Interviewer: The target is a Core-binding (CB) domain-containing protein from Eubacteriales.

Target sequence: MSNLYEKMKFEMELRGYSQNTKKHYLNHVRLLERFCNKPLEQILSDEIKQYLHHRIKKGVSYSNIDISCNAFKVMFNSVLKRNWSDDIIIRPKY

Starting antibody Fv: VH: EVQLVESGGGLVQPGGSLRLSCAASGFTISDFWIHWVRQAPGKGLEWVASINPDSGLTYYADSVKGRFTISADTSKNTAYLQMNSLRAEDTAVYYCARTSEDLEIANVLEYWGQGTLVTVSS VL: DIQMTQSPSSLSASVGDRVTITCRASQSISSYLAWYQQKPGKAPKLLIYSASSLQSGVPSRFSGSRSGTDFTLTISSLQPEDFATYYCQQYYSKPYTFGEGTKVEIK

The two are predicted to dock like this:
């Protein structure tokens, strides 16, 4: 499992994402990993909530937060098979 | 140029205190994790503590938890290690290190200072 | 805590020799393994990250490999400047832990 980012890239290619979208999603996950200073396999849902809360406190828009949540669902649900619900990953309202 | 310069080491008696500084230049410390790693004379490397200066998140080795406090002052671009209740086994060269700017290897210790010696002796 | 068992503790070799140093992790660490070189009186220098990826500016004679929880640093043709102590380090989980070191001496 040394290459979770390549698996995530593969999943996004299957979804037909543009090159720019894939780059942004990968970067959103890498920033989470940096924030936690631990491997993706060890990141807990509460730590994702702490990260998103930190970004909200820094003034990051809810639309940017939604991009993070979508990227995290690809990594943690599709690649790591965590089956995390929307309750675990914050989503902005309409 | 990325540089980390440690200072504040010296001779201290058991039970005493010291504050180490890690002055950073060539980058903004709030963009990276800063770690302290120590090396007892003639021995190997031991990770001590980590801080994300932007978020305030910290981690500590069990051997120092409750005695050492890692902190940062982003206005001075400097990280600190406050060491209390020092013991003989804390005698070591203390290095500060910064993680890589390359997000693909964000948890790897890429840049190191040259260290500062702490000697805990009666 | 994850223990990193490094061997040998020291070795002597001639310039041009192939040198192999091993580390074993006490549990799976995936590929979250780095190798450092440390010369006397100096800070460690990063050589290898992610078990097998060469850090920028490091000569290509250095390589790393992984087989399960066993990790290997290889110097394909030892040079005089490679006289140093080498450490592995896992960065899979806190506490980060290092191997005990391998001192490489030139015959």
């Amino acid at each position: 499992m040394s290459n979770l980012y390549e698996k995530m890239k593969f999943e996004m290619e299957l979804r037909g994402y543009s090159q720019n979208t894939k780059k942004h999603y990968l970067n959103h996950v890498r920033l989470l990993e940096r924030f936690c200073n631990k491997p993706l396999e060890q990141i807990l849902s509460d730590e994702i909530k702490q990260y998103l809360h930190h970004r909200i406190k820094k003034g990051v828009s809810y639309s940017n937060i939604d991009i993070s949540c979508n990227a995290f669902k690809v990594m943690f649900n599709s690649v790591l098979k965590r089956n995390w619900s929307d309750d675990i990953i914050i989503r902005p309202k309409y | 140029e990325v540089q980390l310069v440690e200072s504040g080491g010296g001779l201290v008696q058991p039970g005493g205190s010291l504050r180490l500084s890690c002055a950073a230049s060539g980058f903004t410390i709030s963009d990276f994790w800063i770690h302290w790693v120590r090396q007892a004379p003639g021995k190997g490397l031991e990770w001590v503590a980590s801080i994300n200066p932007d978020s305030g998140l910290t981690y500590y080795a069990d051997s120092v938890k409750g005695r050492f406090t890692i902190s940062a002052d982003t206005s001075k671009n400097t990280a600190y290690l406050q060491m209390n209740s020092l013991r003989a086994e804390d005698t070591a060269v203390y290095y500060c290190a910064r993680t890589s700017e390359d997000l693909e290897i964000a948890n790897v210790l890429e840049y190191w200072g040259q260290g500062t010696l702490v000697t805990v002796s009666s | 805590d994850i223990q990193m068992t490094q061997s040998p503790s020291s070795l002597s070799a001639s310039v041009g020799d192939r040198v192999t140093i091993t580390c074993r992790a006490s549990q799976s660490i995936s590929s979250y393994l780095a190798w450092y070189q440390q010369k006397p009186g100096k800070a460690p220098k990063l050589l290898i990250y992610s078990a097998s990826s060469l850090q920028s500016g490091v000569p290509s004679r250095f390589s790393g490999s992984r087989s399960g929880t066993d990790f290997t640093l290889t110097i394909s043709s030892l040079q005089p400047e490679d006289f140093a102590t080498y450490y592995c380090q896992q960065y899979y989980s806190k506490p980060y832990t290092f191997g005990e070191g391998t001192k490489v001496e030139i015959k």

Designer: Every structure and effect described here is a computer prediction rather than a measurement.

Interviewer: Numbering is sequential along each chain; H: and L: mark the antibody's heavy and light chains, and unprefixed residues are the target's. H:N52 grazes F35, H:S55 rests against it, and H:E104 forms a salt bridge with R30. Does H:N52->F/H:S55->T/H:E104->G reduce affinity?

Designer: Yes, predicted affinity drops sharply, and no reliable complex emerges. Crowding near F35 or losing the charge pair could be responsible. The starting design remains the template, our best so far.

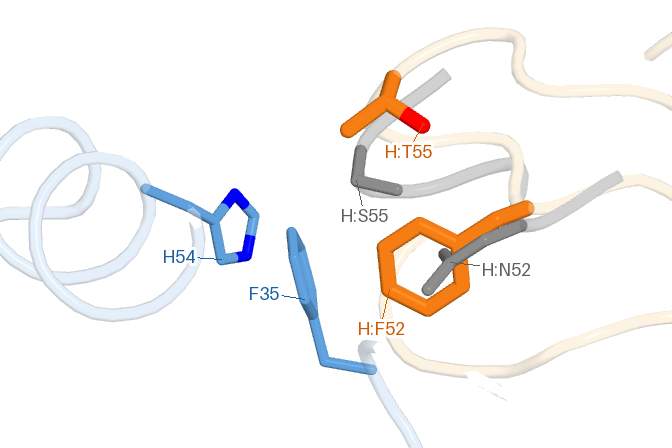
H:S55->T and H:N52->F near F35 and H54, with old side chains gray, new ones orange and target residues blue. The close-ups each come from a single predicted structure, whose polar contacts are dashed; a bond that most other predictions lack is treated as absent in the text.

Interviewer: H:D54 hydrogen-bonds to the target's H54 and pairs with K58, while H:A106 touches R34. How does H:D54->E/H:A106->Q change binding?

Designer: It leaves predicted binding about as is. H:E54 keeps the hydrogen bond and touches K58 without the salt bridge; H:Q106 adds a bond to R30's backbone. These may offset each other. The template stays.

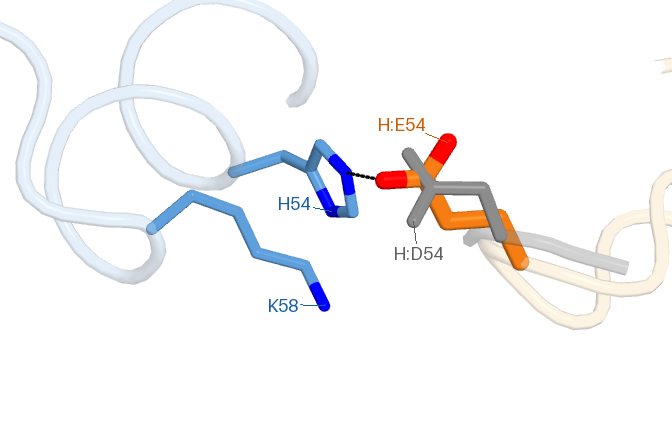
H:D54->E beside the target's H54 and K58.

Interviewer: H:N107 hydrogen-bonds to N37, L:Y32 lies against P39, and L:Y91 has no consistent contact. Is H:N107->L/L:Y32->N/L:Y91->V an improvement?

Designer: No, a large predicted regression, with no dependable placement. Removing two aromatic rings may weaken the light chain's binding surface, but the three changes can't be separated.

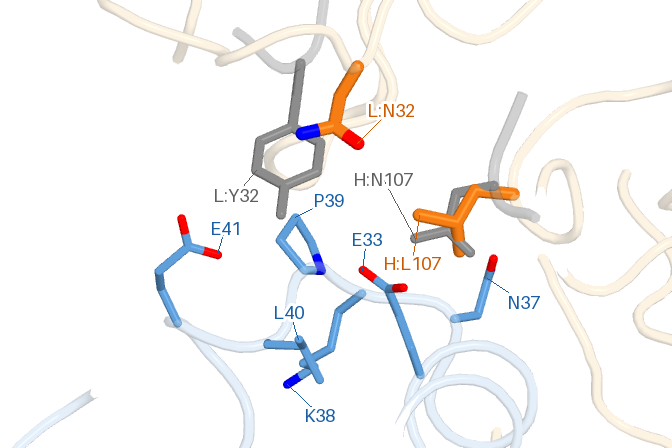
H:N107->L and L:Y32->N around E33, N37, P39 and E41.

Interviewer: H:T99 makes no lasting contact, and H:E104 pairs with R30. Is H:T99->L/H:E104->Y a gain, a loss or neutral?

Designer: A heavy predicted loss, leaving the binding arrangement uncertain. Both variants that remove this glutamate fare badly, suggesting that a negative charge near R30 helps, though neither changes it alone.

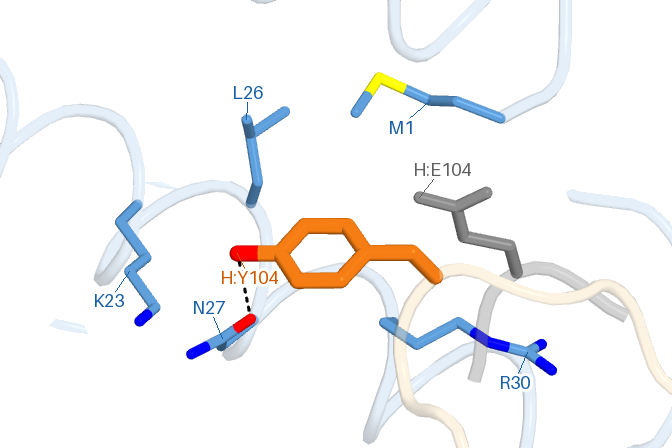
H:E104->Y near L26, N27 and R30.

Interviewer: H:L103, in the third heavy-chain loop, nestles against R30, L31 and R34. L:Y96 hydrogen-bonds to N37. Does H:L103->V/L:Y96->F improve binding?

Designer: No, predicted binding is much worse, without a trustworthy structure. Valine may be too short to reach that helix. Phenylalanine also lacks tyrosine's hydroxyl, so the cause is ambiguous.

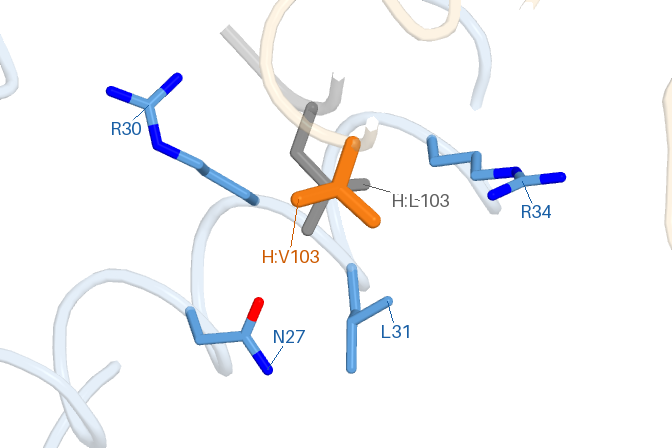
H:L103->V beside R30, L31 and R34.

Interviewer: L:Y91 has no regular target partner, whereas L:Y92 contacts P39 and Q42. Does L:Y91->I/L:Y92->F reduce affinity?

Designer: Yes, predicted affinity falls, and the docking is uncertain. L:Y91 might support its loop, or the hydroxyl of L:Y92 might suit the polar surroundings of Q42.

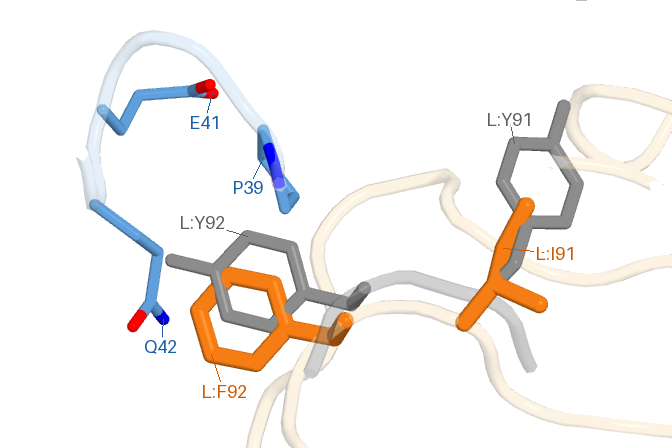
L:Y92->F and L:Y91->I near P39, E41 and Q42.

Interviewer: H:N52 skims F35, and H:L103 sits against R30, L31 and R34. What does H:N52->W/H:L103->E do to binding?

Designer: It severely erodes predicted binding, and no convincing complex forms. Tryptophan may be too bulky. Glutamate might seem suited to two arginines, but their stems and L31 probably favor a nonpolar neighbor.

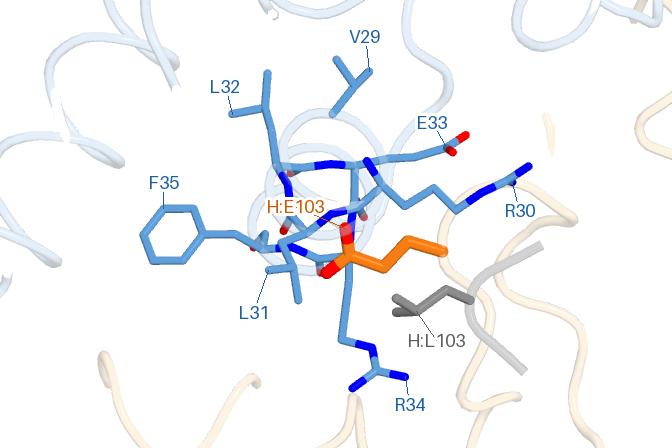
H:L103->E, overlaid on the template's pose, near R30, L31 and R34.

Interviewer: H:D31 brushes R34, while H:N107 and L:Y96 both hydrogen-bond to N37. Does H:D31->Y/H:N107->Q/L:Y96->A represent an improvement?

Designer: No, a major predicted regression, with no secure placement. Altering two partners of N37 together, including removing a whole ring, could leave that target loop unsupported.

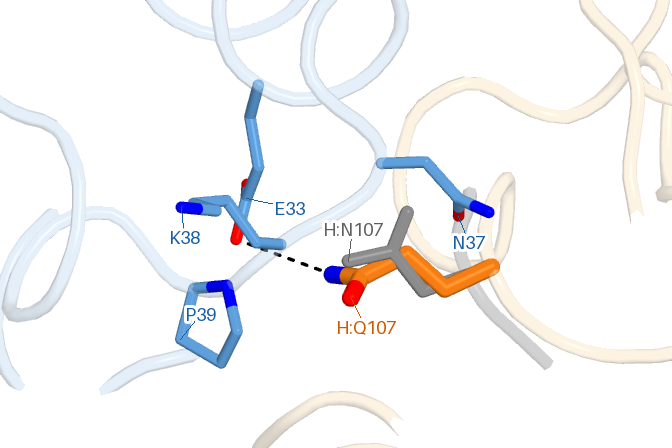
H:N107->Q among E33, N37, K38 and P39.

Interviewer: H:Y59 hydrogen-bonds to C36's backbone, and H:N107 to N37. How would you label H:Y59->R/H:N107->L?

Designer: A predicted gain, and the new template. H:L107 trades the hydrogen bond for contact with E33, N37, K38 and P39. That broader fit may outweigh H:R59 sitting near the like-charged K38. H:W33 gains a bond to F35's backbone and L:Y96 to N37's, while H:E101 loses its bond to R34 and L:K94 its hold on N37. The same leucine appeared in an earlier losing variant, so its companions evidently matter.

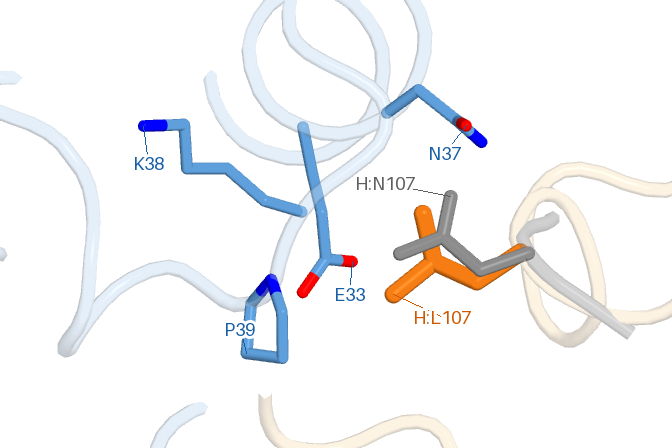
H:N107->L alongside E33, N37, K38 and P39.

Interviewer: H:D54 still engages H54 and K58. L:Y32 now touches P39 and hydrogen-bonds to E41. Does H:D54->E/L:Y32->S improve binding?

Designer: No, it makes predicted binding far worse and the complex unreliable. H:E54 was tolerated earlier, so suspicion falls on serine, which probably can't both cover P39 and reach E41.

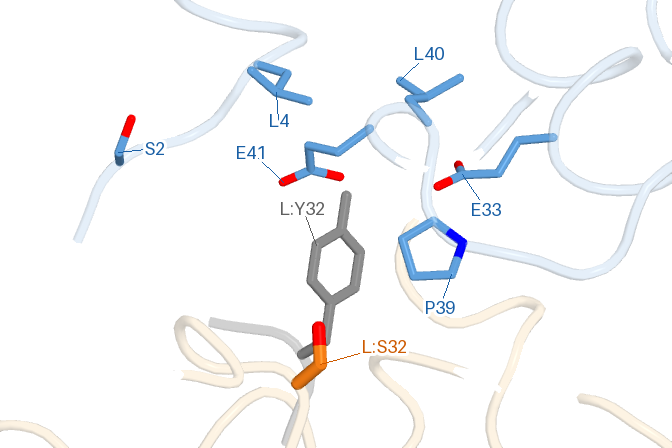
L:Y32->S near P39, L40 and E41.

Interviewer: H:S55 and H:L57 both touch F35, and H:L107 spans E33, N37, K38 and P39. Does H:S55->A/H:L57->F/H:L107->N reduce affinity?

Designer: Yes, affinity is predicted to decrease. H:A55 and H:F57 keep touching F35, and the latter adds Q50. H:N107 recovers its hydrogen bond but contacts only N37. That suggests leucine's wider coverage is worth more, although the other changes may contribute.

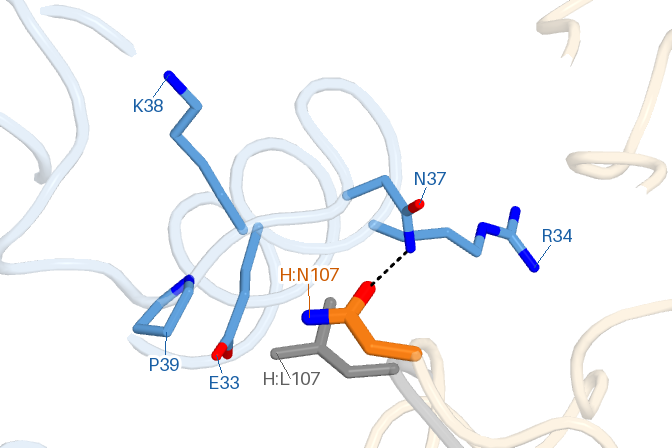
H:L107->N beside E33, N37, K38 and P39.

Interviewer: H:W33 bonds to the backbone of R34 and F35 and leans on F35 and N37. H:L103 meets R30, L31 and R34, and L:Y91 just reaches P39. How does H:W33->V/H:L103->V/L:Y91->A affect binding?

Designer: It erodes predicted binding greatly, leaving no credible arrangement. All three side chains shrink, probably hollowing out the interface, and valine can't donate a hydrogen bond as tryptophan's ring does.

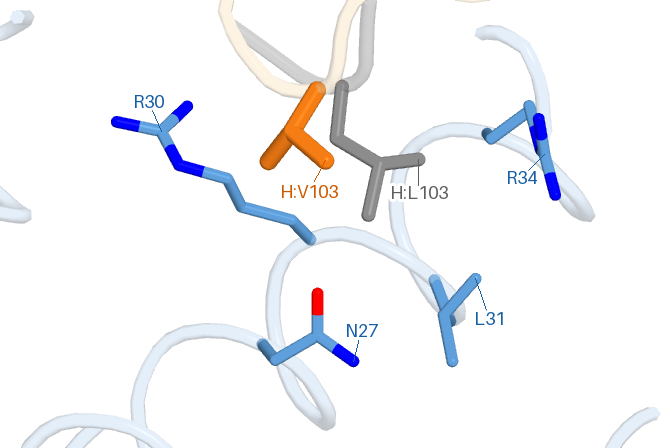
H:L103->V, superimposed on the template's pose, near R30, L31 and R34.

Interviewer: L:Y32 covers P39 and bonds to E41, and L:Y92 touches Q42. Is L:Y32->F/L:Y92->N an improvement?

Designer: No, a steep predicted regression, with the position unresolved. One site loses its hydroxyl and the other its ring. This patch may need both tyrosine's flat surface and its polar tip.

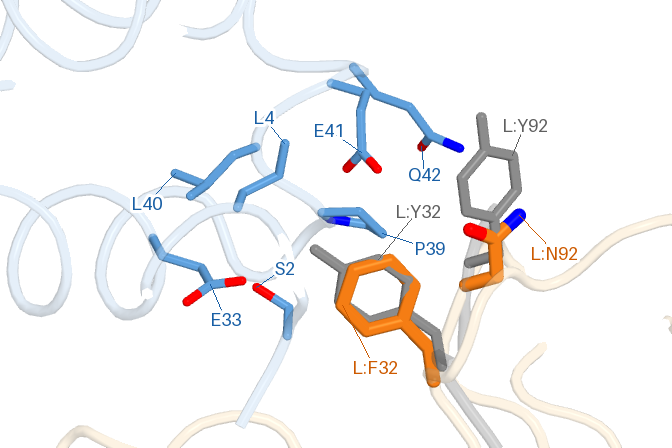
L:Y32->F and L:Y92->N around P39, E41 and Q42.

Interviewer: H:D54 pairs with H54 and K58, while L:K94 now lacks a steady partner. Is H:D54->E/L:K94->Y a gain, a loss or neutral?

Designer: A predicted gain, so it becomes the template. L:Y94 hydrogen-bonds to both the side chain and backbone of N37. H:E54 keeps its bond to H54 but loses the salt bridge. H:W33 also reaches C36, and H:N52 bonds to F35's backbone. Renewed bonding to N37 is the likelier explanation, though it isn't isolated.

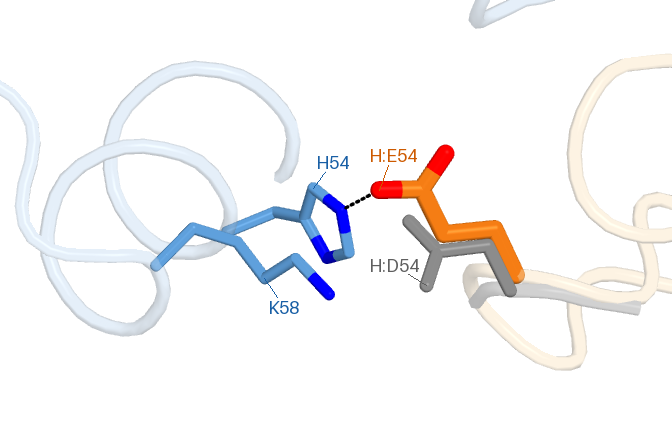
H:D54->E with the target's H54 and K58.

Interviewer: H:L103 contacts R30, L31 and R34, L:Y92 now bonds to Q42, and L:Y94 to N37. Does H:L103->E/L:Y92->F/L:Y94->L improve binding?

Designer: No, predicted binding is far worse. H:E103 touches only R30, L:F92 meets Q42 without a hydrogen bond, and L:L94 has no stable contact. H:A106 also loses R34. The likely problem is mismatched chemistry: charge where nonpolar contact fits, and nonpolar groups where hydroxyls bonded.

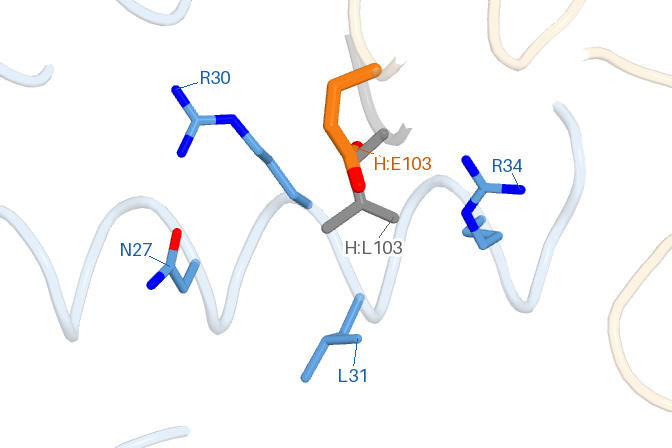
H:L103->E facing R30, L31 and R34.

Interviewer: H:S100 has no persistent contact, H:A106 touches R34, and L:Y96 bonds to N37's backbone. Does H:S100->G/H:A106->Q/L:Y96->F reduce affinity?

Designer: No, predicted affinity increases, making this the template. H:Q106 bonds to E33 and R30's backbone while still touching R34. H:G100 grazes R34, and L:F96 only brushes N37. H:D31's backbone gains a bond to R34, and H:L103 exchanges R34 for Y5. Glutamine's reach may help, but it appeared in a neutral variant too, so glycine's flexibility or the changed surroundings could matter. L:Y94 may make the hydroxyl of L:Y96 dispensable.

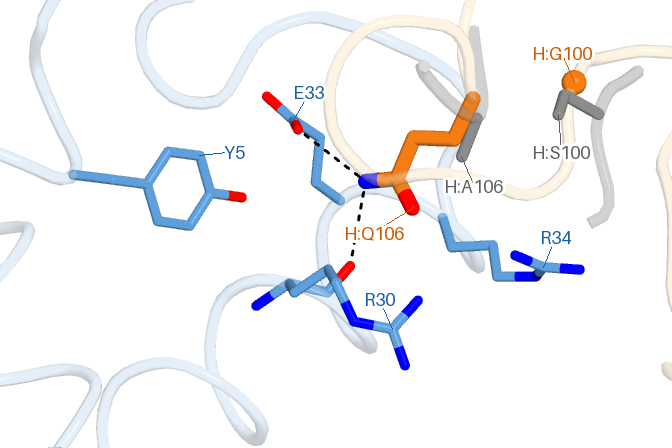
H:A106->Q and H:S100->G near Y5, R30, E33 and R34.

Interviewer: Which design is best overall?

Designer: This one, predicted to bind far better than the start, with a confidently modelled interface. It carries H:D54->E/H:Y59->R/H:S100->G/H:A106->Q/H:N107->L/L:K94->Y/L:Y96->F.

Final sequence: VH: EVQLVESGGGLVQPGGSLRLSCAASGFTISDFWIHWVRQAPGKGLEWVASINPESGLTRYADSVKGRFTISADTSKNTAYLQMNSLRAEDTAVYYCARTGEDLEIQLVLEYWGQGTLVTVSS VL: DIQMTQSPSSLSASVGDRVTITCRASQSISSYLAWYQQKPGKAPKLLIYSASSLQSGVPSRFSGSRSGTDFTLTISSLQPEDFATYYCQQYYSYPFTFGEGTKVEIK

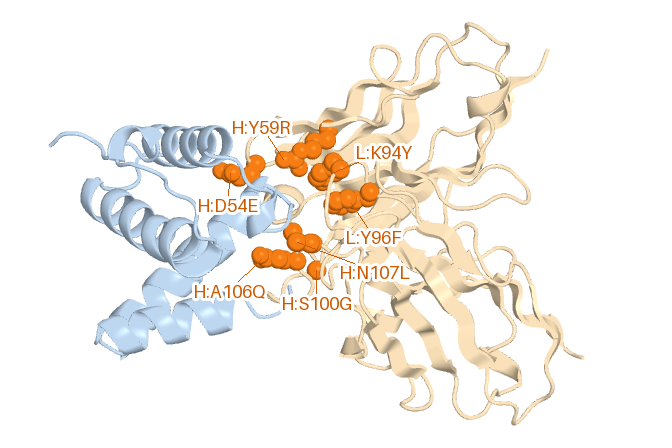
The final complex, with the target pale blue, the binder pale orange and side chains differing from the start as orange spheres.

Interviewer: What does this target want from a binder?

Designer: The predictions favor gripping the helix around R30 to C36 and the loop from N37 to P39. Tryptophan at H:33 supplies central contact and bonds to the target's backbone. Leucine suits H:103, beside Y5 and R30, and H:107, across the loop. Long polar glutamine at H:106 reaches E33.

Tyrosines at L:32, L:92 and L:94 provide hydrogen bonds to E41, Q42 and N37 respectively. In the final model, acidic H:E54 pairs with K58, and basic H:R59 with E47, despite K38 nearby.

The predictions discourage shrinking H:W33, shortening or charging H:L103, putting large rings at H:52, and replacing those three tyrosines. Variants replacing H:E104 or L:Y91 also fare poorly, though neither is among the final model's main contacts. Every variant combines changes, so these preferences for individual positions remain inferences.